# Replacements in a nanobody modelled against a bacterial DUF3501 family protein

Target, a bacterial DUF3501 family protein (possibly a single domain of it): MRKVELTEVKNIYEYEKIRDDFRKYIIELKKRRRISVGDRVTLVFENHDTVLFQIQEMMRAERMVDDDEIKFEVETYNQLIPEKDELSATLFIEVDDPKLLRPVLDSFIGLDRGNHVYLQIGDKHKIYAQFEEGHSKEDRISAVHFIKFKFTPEQINDFKDFRNDVKVVIDHQNYKAEAVMSNEMRQELIKDFDSD

Starting binder, a 121-residue nanobody: QVQLQESGGGLVQPGGSLRLSCAASGRISRFYEVSWFRQAPGKEREFVATAIFAYGITFYADSVQGRFTVSRDNAKNTVYLQMNSLKPEDTAVYYCAIESLFSSSDDSDYWGQGTQVTVSS

The site spanned a helical face of the target (Glu62, Phe72, Glu73, Thr76, Tyr77, Leu80), strands bearing Phe92, Val144 and Phe146, a loop including Glu132, His135 and Lys137, and a helix bearing Arg102. Both chains were numbered sequentially, without antibody conventions.

Every structure and every statement about binding came from prediction, not experiment. Each design was made from, and compared with, the best one so far, called the template.

## p.Phe31Leu + p.Phe102Ile

These replacements rendered the binder more potent at binding the target, as predicted. In CDR1, Leu31 kept the phenylalanine's packing on target Tyr77 and Phe146 and also reached Thr76 and Leu80. In CDR3, Ile102 stayed on target Thr76 and Gln79 but gave up Leu80, Phe146 and a backbone hydrogen bond to His135. Binder Arg27 gained a salt bridge to target Asp66. Two aliphatic side chains may have shared this largely hydrophobic patch more easily than two rings. The design became the template.

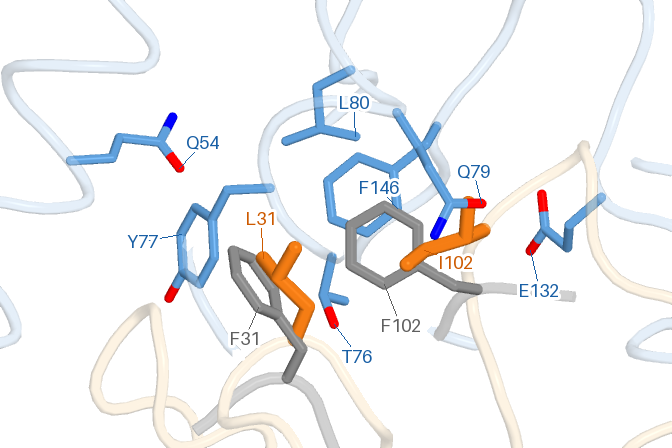
Binder p.Phe31Leu and p.Phe102Ile (old side chains gray, new orange) beside target Thr76, Tyr77, Leu80 and Phe146 (blue). Throughout, dashed lines are the polar contacts of just the one model drawn; the text counts only contacts that most of the models share.

## p.Leu31Gln + p.Ser103Arg + p.Asp109Trp

With this combination, predicted binding worsened. Gln31 hydrogen-bonded to target Tyr77 but lost the leucine's packing on Thr76, Leu80 and Phe146. In CDR3, Arg103 formed a salt bridge with target Glu132, while Trp109 rested on target Arg140 and forfeited the aspartate's salt bridge to Lys137. The new contacts probably did not repay the lost packing and charge pair.

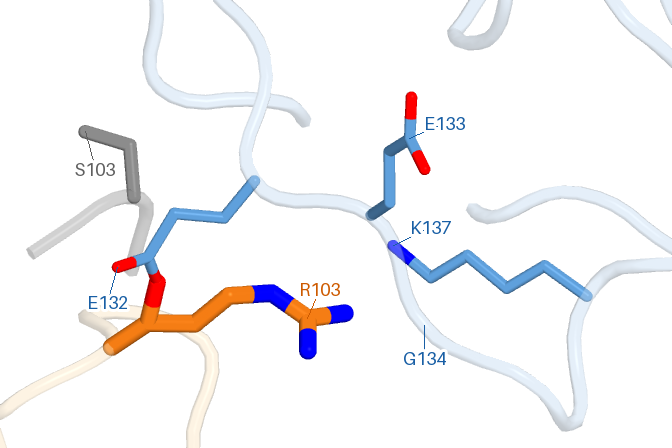
Binder p.Ser103Arg near target Glu132, Glu133 and Gly134, with the old binder laid onto the new pose.

## p.Arg27Tyr + p.Ser29Arg + p.Ile57Lys + p.Ile102Leu

Against the template, this variant's predicted binding was judged far worse. It could not be placed reliably on the target, so its contacts were unknown. In the template, CDR1 Arg27 had paired with target Asp66 and lain along Asp68, Glu69 and Phe72, and Ser29 had hydrogen-bonded to target Glu73. Removing a positive charge from this acidic stretch, or crowding the serine's place, could have been responsible. The changes at Ile57, which grazed target Val144, and at Ile102 could not be excluded.

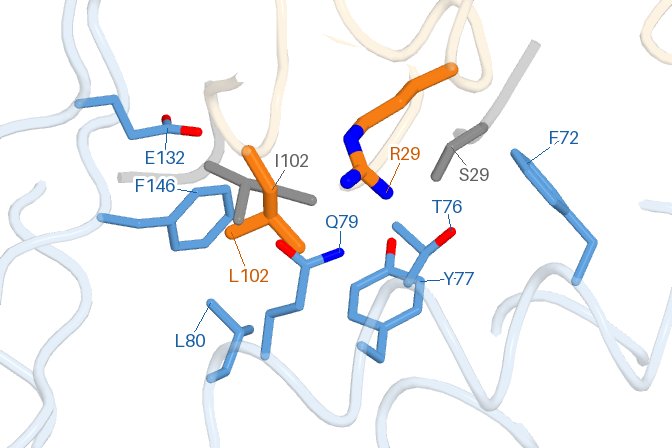
Binder p.Ser29Arg and p.Ile102Leu with target Phe72, Thr76, Gln79 and Leu80.

## p.Glu33Arg + p.Ile52Phe + p.Ala54Val + p.Ile102Leu

These replacements left the binder far less potent in the prediction. Arg33 and Val54, like their predecessors, made only glancing contact. In CDR2, Phe52 lay on target Ser142 instead of the isoleucine's hydrophobic partner, Val144. Leu102 exchanged target Thr76 for Leu80 and Phe146. These modest shifts did not explain so large a drop.

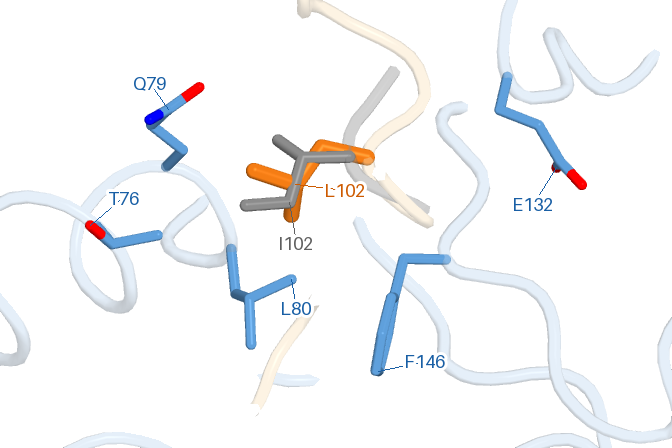
Binder p.Ile102Leu among target Thr76, Gln79, Leu80 and Phe146.

## p.Ser29Ile + p.Ser103Ile

Computed binding worsened sharply with this pair, and no dependable pose emerged. Ser29 had sat against target Phe72 and Thr76 while hydrogen-bonding to Glu73, whereas Ser103 had only brushed target Glu132 and Glu133. Isoleucine has no hydroxyl and adds branched, nonpolar bulk, which plausibly suited neither acidic neighbourhood.

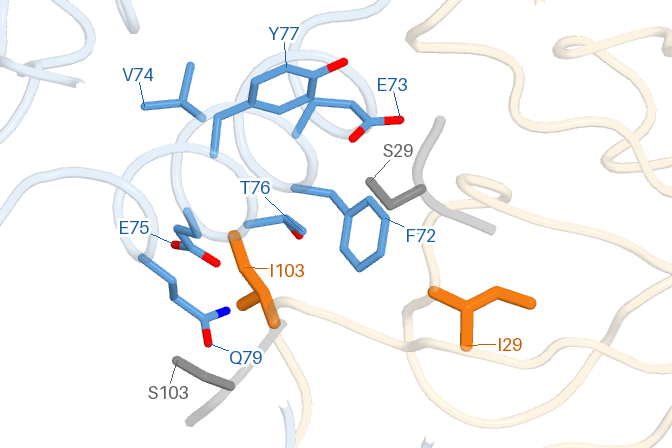
Binder p.Ser29Ile and p.Ser103Ile near target Phe72, Glu73 and Thr76, with the variant laid onto the earlier design's pose.

## p.Ser29Val + p.Ile57Val + p.Phe59Met

This variant's modelled binding was judged far worse than the template's, again without a trustworthy pose. In CDR2, the replacements shortened the lightly engaged Ile57 and removed the Phe59 ring from target Leu101 and Leu105. Arginine, isoleucine and valine at binder position 29 had now each accompanied loss of the pose. That suggested a need for the small, hydrogen-bonding serine, although it was never replaced alone.

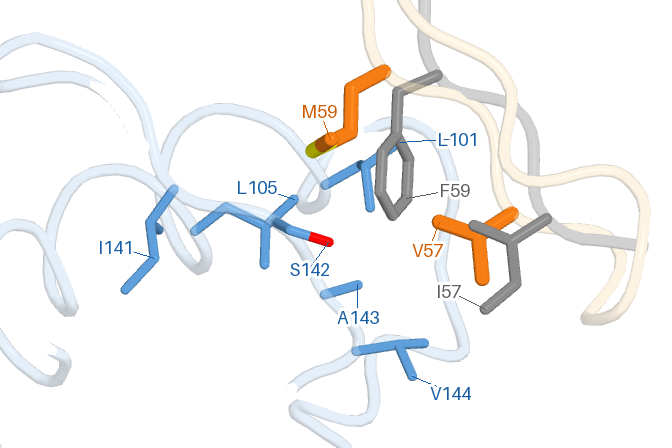
Binder p.Ile57Val and p.Phe59Met with target Leu101, Leu105, Ala143 and Val144.

## p.Ala54Gln + p.Ser100Gln + p.Ser103Lys + p.Ser104Val

Together, these replacements were predicted to render the binder more potent. Where alanine had hardly reached the target, binder Gln54 hydrogen-bonded to the side chain and backbone of target Gln54 and packed on Met58. Lys103 lay against target Glu132 with a backbone hydrogen bond, and Val104 covered target Phe72, which Ser104 had not engaged. Gln100 lost the serine's backbone hydrogen bond to target His135, and binder Arg27 lost its salt bridge to target Asp66.

Giving underused positions side chains that matched their neighbours probably outweighed these losses, though no single replacement could be credited. The design became the template.

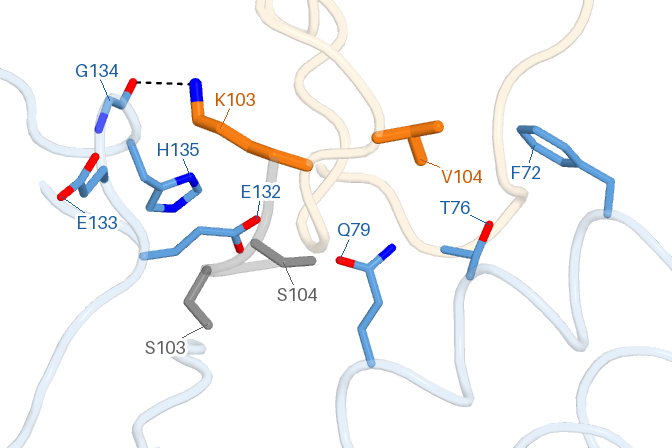
Binder p.Ser103Lys and p.Ser104Val near target Phe72 and Glu132, with the old binder laid onto the new pose.

## p.Ile52Asn + p.Phe59Val

Predicted binding held with this pair. Asn52 kept only a trace of the isoleucine's contact with target Val144, while Val59 still packed on target Leu101, Arg102 and Leu105. Binder Tyr55 gained a hydrogen bond to target Gln54. A smaller hydrophobic residue apparently sufficed at binder position 59, but the template was retained.

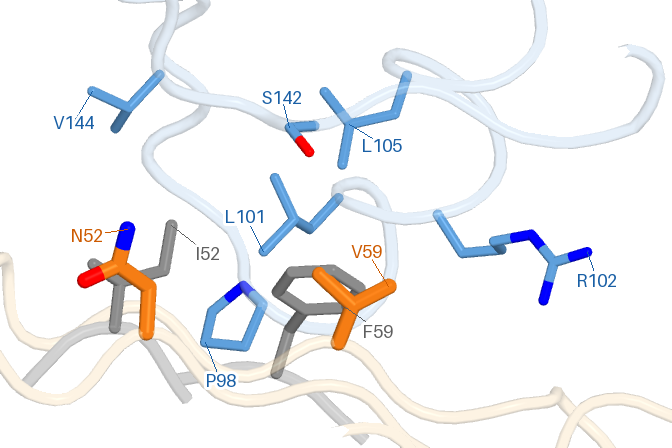
Binder p.Ile52Asn and p.Phe59Val with target Leu101, Arg102, Leu105 and Val144.

## p.Arg30Asn + p.Gln54Asp + p.Tyr55Glu + p.Glu99Met

This variant was judged worse than the template in computed binding. Asn30 hydrogen-bonded to target Glu73 but lost the arginine's salt bridges to Glu62 and Glu69. Met99 still touched target His135, without the glutamate's hydrogen bond to it or salt bridge to Lys137. Asp54 and Glu55 both hydrogen-bonded to target Gln54, but Glu55 also put a charge against hydrophobic target Phe92 and Val144. Lost charge pairs and added acid near an already acidic helix were plausible causes.

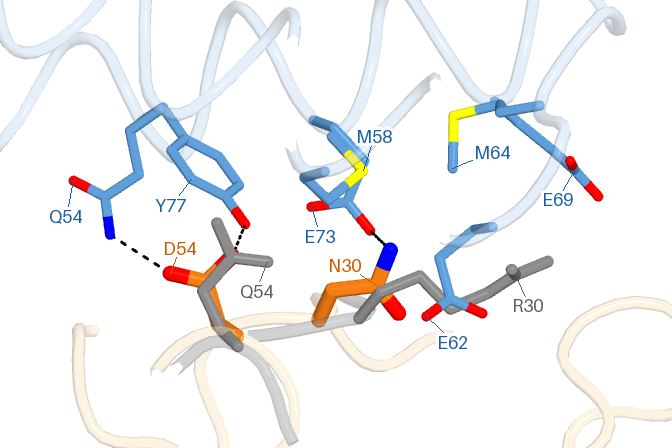
Binder p.Arg30Asn and p.Gln54Asp with target Gln54, Glu62, Glu69, Glu73 and Tyr77.

## p.Ile28Leu + p.Thr58Ile + p.Ser108Val

These replacements made the binder more potent by prediction. Leu28, like the isoleucine, only skimmed target Phe72 and Glu73, and position 58 had no stable target contact before or after. In CDR3, Val108 packed on target His135, which the serine had not done. Binder Gln54 gained a hydrogen bond to target Tyr77, and binder Lys103 one to the backbone of target Glu133. The benefit may have come from covering the histidine or from subtle settling of the loops. The design became the template.

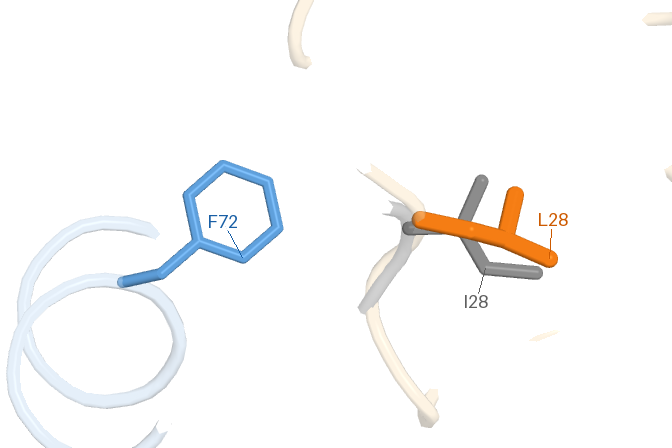
Binder p.Ile28Leu beside target Phe72.

## p.Ile52Thr + p.Tyr55Ser

Modelled binding worsened greatly with this pair. Ile52 had packed on target Val144, and Tyr55 on Phe92, Val144 and Phe146, but neither small polar successor kept a lasting contact. Because asparagine had been tolerated at binder position 52, loss of the tyrosine ring from this hydrophobic strand surface was the likelier cause.

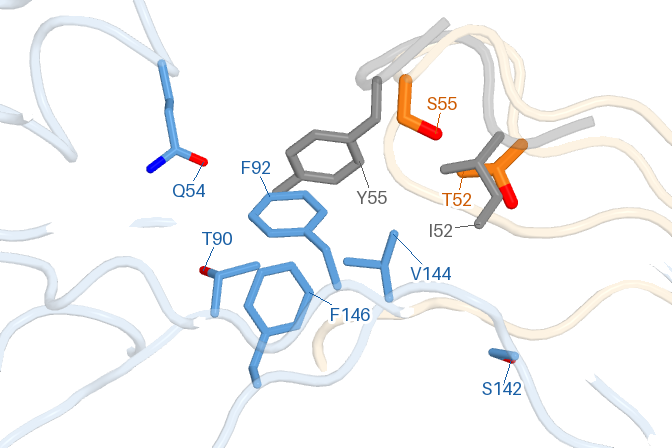
Binder p.Ile52Thr and p.Tyr55Ser with target Phe92, Val144 and Phe146.

## p.Glu33His + p.Tyr55Ile + p.Lys103Ser + p.Val108Tyr

Relative to the template, this variant's predicted binding was judged far worse. His33 lost the glutamate's hydrogen bond to target Ser142. Ile55 reached only target Val144, suggesting that hydrophobicity without the ring's breadth was insufficient. Ser103 kept a backbone hydrogen bond to target Gln79 but released Glu132 and Glu133. Tyr108 packed on target Glu132 as well as His135, which apparently did not compensate.

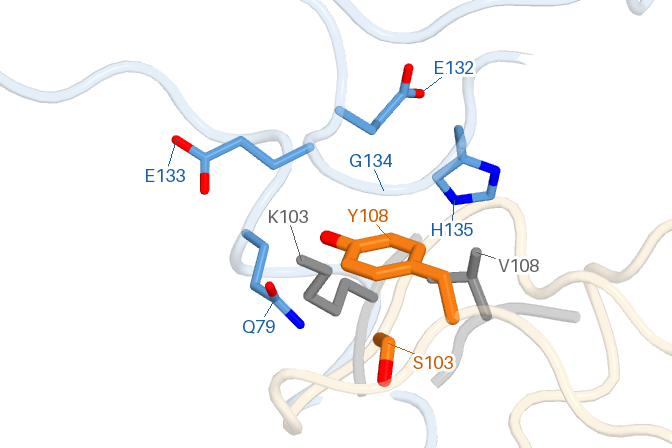
Binder p.Lys103Ser and p.Val108Tyr with target Gln79, Glu132, Glu133 and His135.

## p.Arg27Tyr + p.Glu99Thr + p.Leu101Asp + p.Ile102Met

These replacements were computed to render the binder far less potent, and its position on the target was unresolved. In the template, Arg27 had packed on target Phe72, Glu99 had bonded to target His135 and Lys137, and binder Leu101 and Ile102 had both covered target Phe146. Placing an aspartate on that ring while removing a salt bridge was probably costly, although the other design containing Tyr27 had also lost its pose.

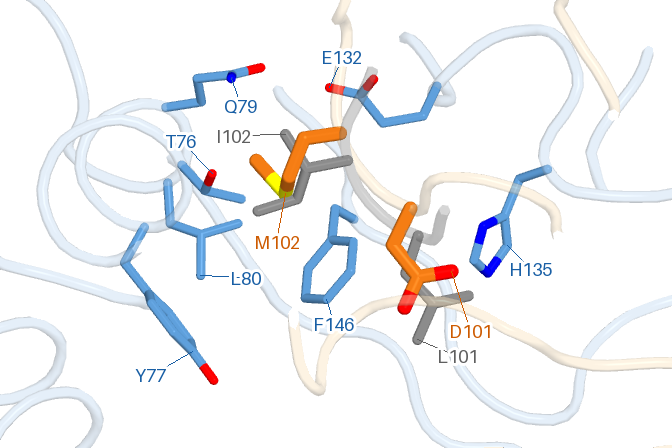
Binder p.Leu101Asp and p.Ile102Met with target Thr76, Leu80, His135 and Phe146.

## p.Val104Thr + p.Asp109Pro

With this pair, predicted binding worsened steeply. Thr104 stayed on target Phe72 but lost the valine's contact with Thr76. Pro109 abandoned the salt bridge to target Lys137, and neighbouring binder Val108 came off target His135. Proline may have distorted CDR3 in addition to removing its charge.

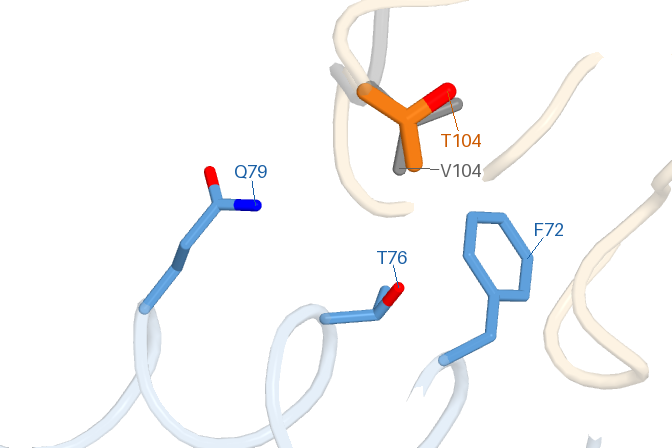
Binder p.Val104Thr with target Phe72, Thr76 and Gln79.

## p.Arg30Pro + p.Leu31Val + p.Gln54Pro + p.Asp109Ser

This variant's computed binding was judged worse than the template's. Pro30 packed along the target's helices but lost the arginine's salt bridge to Glu62 and backbone hydrogen bond to Glu73. Val31 preserved packing on target Tyr77 and Phe146. Pro54 stayed on target Met58 without the hydrogen bond to Tyr77, and Ser109 lost the salt bridge to target Lys137. Packing seemed a poor substitute for these polar links.

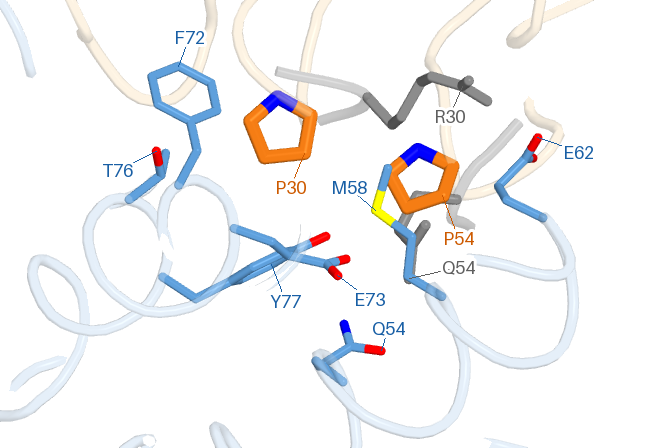
Binder p.Arg30Pro and p.Gln54Pro with target Met58, Glu62, Glu73 and Tyr77.

## Best design

The best design carried p.Ile28Leu + p.Phe31Leu + p.Ala54Gln + p.Thr58Ile + p.Ser100Gln + p.Phe102Ile + p.Ser103Lys + p.Ser104Val + p.Ser108Val. Its interface was modelled with confidence, and it was predicted to bind far better than the starting nanobody.

Final sequence: QVQLQESGGGLVQPGGSLRLSCAASGRLSRLYEVSWFRQAPGKEREFVATAIFQYGIIFYADSVQGRFTVSRDNAKNTVYLQMNSLKPEDTAVYYCAIEQLIKVSDDVDYWGQGTQVTVSS

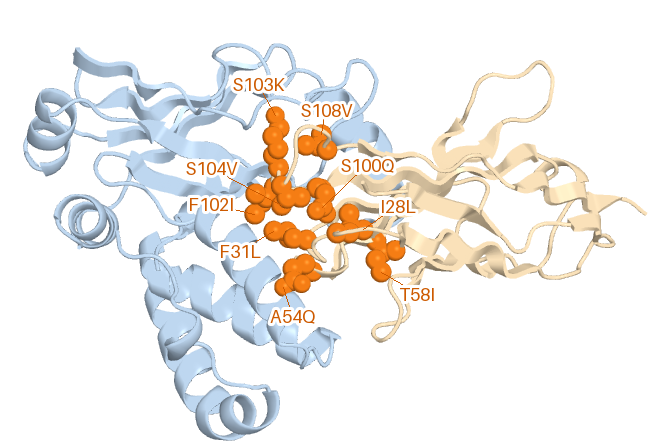
The final complex, with the target pale blue, the binder pale orange and side chains that differ from the start as orange spheres.

## What the predictions favored

Because replacements always came in groups, preferences at single positions remained inferences. The predictions favored a hydrophobic centre: aliphatic binder residues at 31, 101 and 102 over target Tyr77, Leu80 and Phe146, and binder Tyr55 across target Phe92, Val144 and Phe146. Valines at binder positions 104 and 108 extended the packing to target Phe72 and His135.

Around that centre, they favored matched charges and hydrogen bonds. Binder Arg30 paired with target Glu62, binder Glu99 and Asp109 with target Lys137, and binder Lys103 lay against target Glu132. Binder Ser29, Glu33 and Gln54 hydrogen-bonded to target Glu73, Ser142 and Tyr77, respectively. Binder positions 52 and 59 tolerated asparagine and valine together.

The changes to avoid, on these predictions, were enlarging binder Ser29, putting tyrosine at 27, removing the Tyr55 ring, introducing polar or acidic residues into the hydrophobic centre, and giving up the salt bridges at binder positions 30, 99 and 109.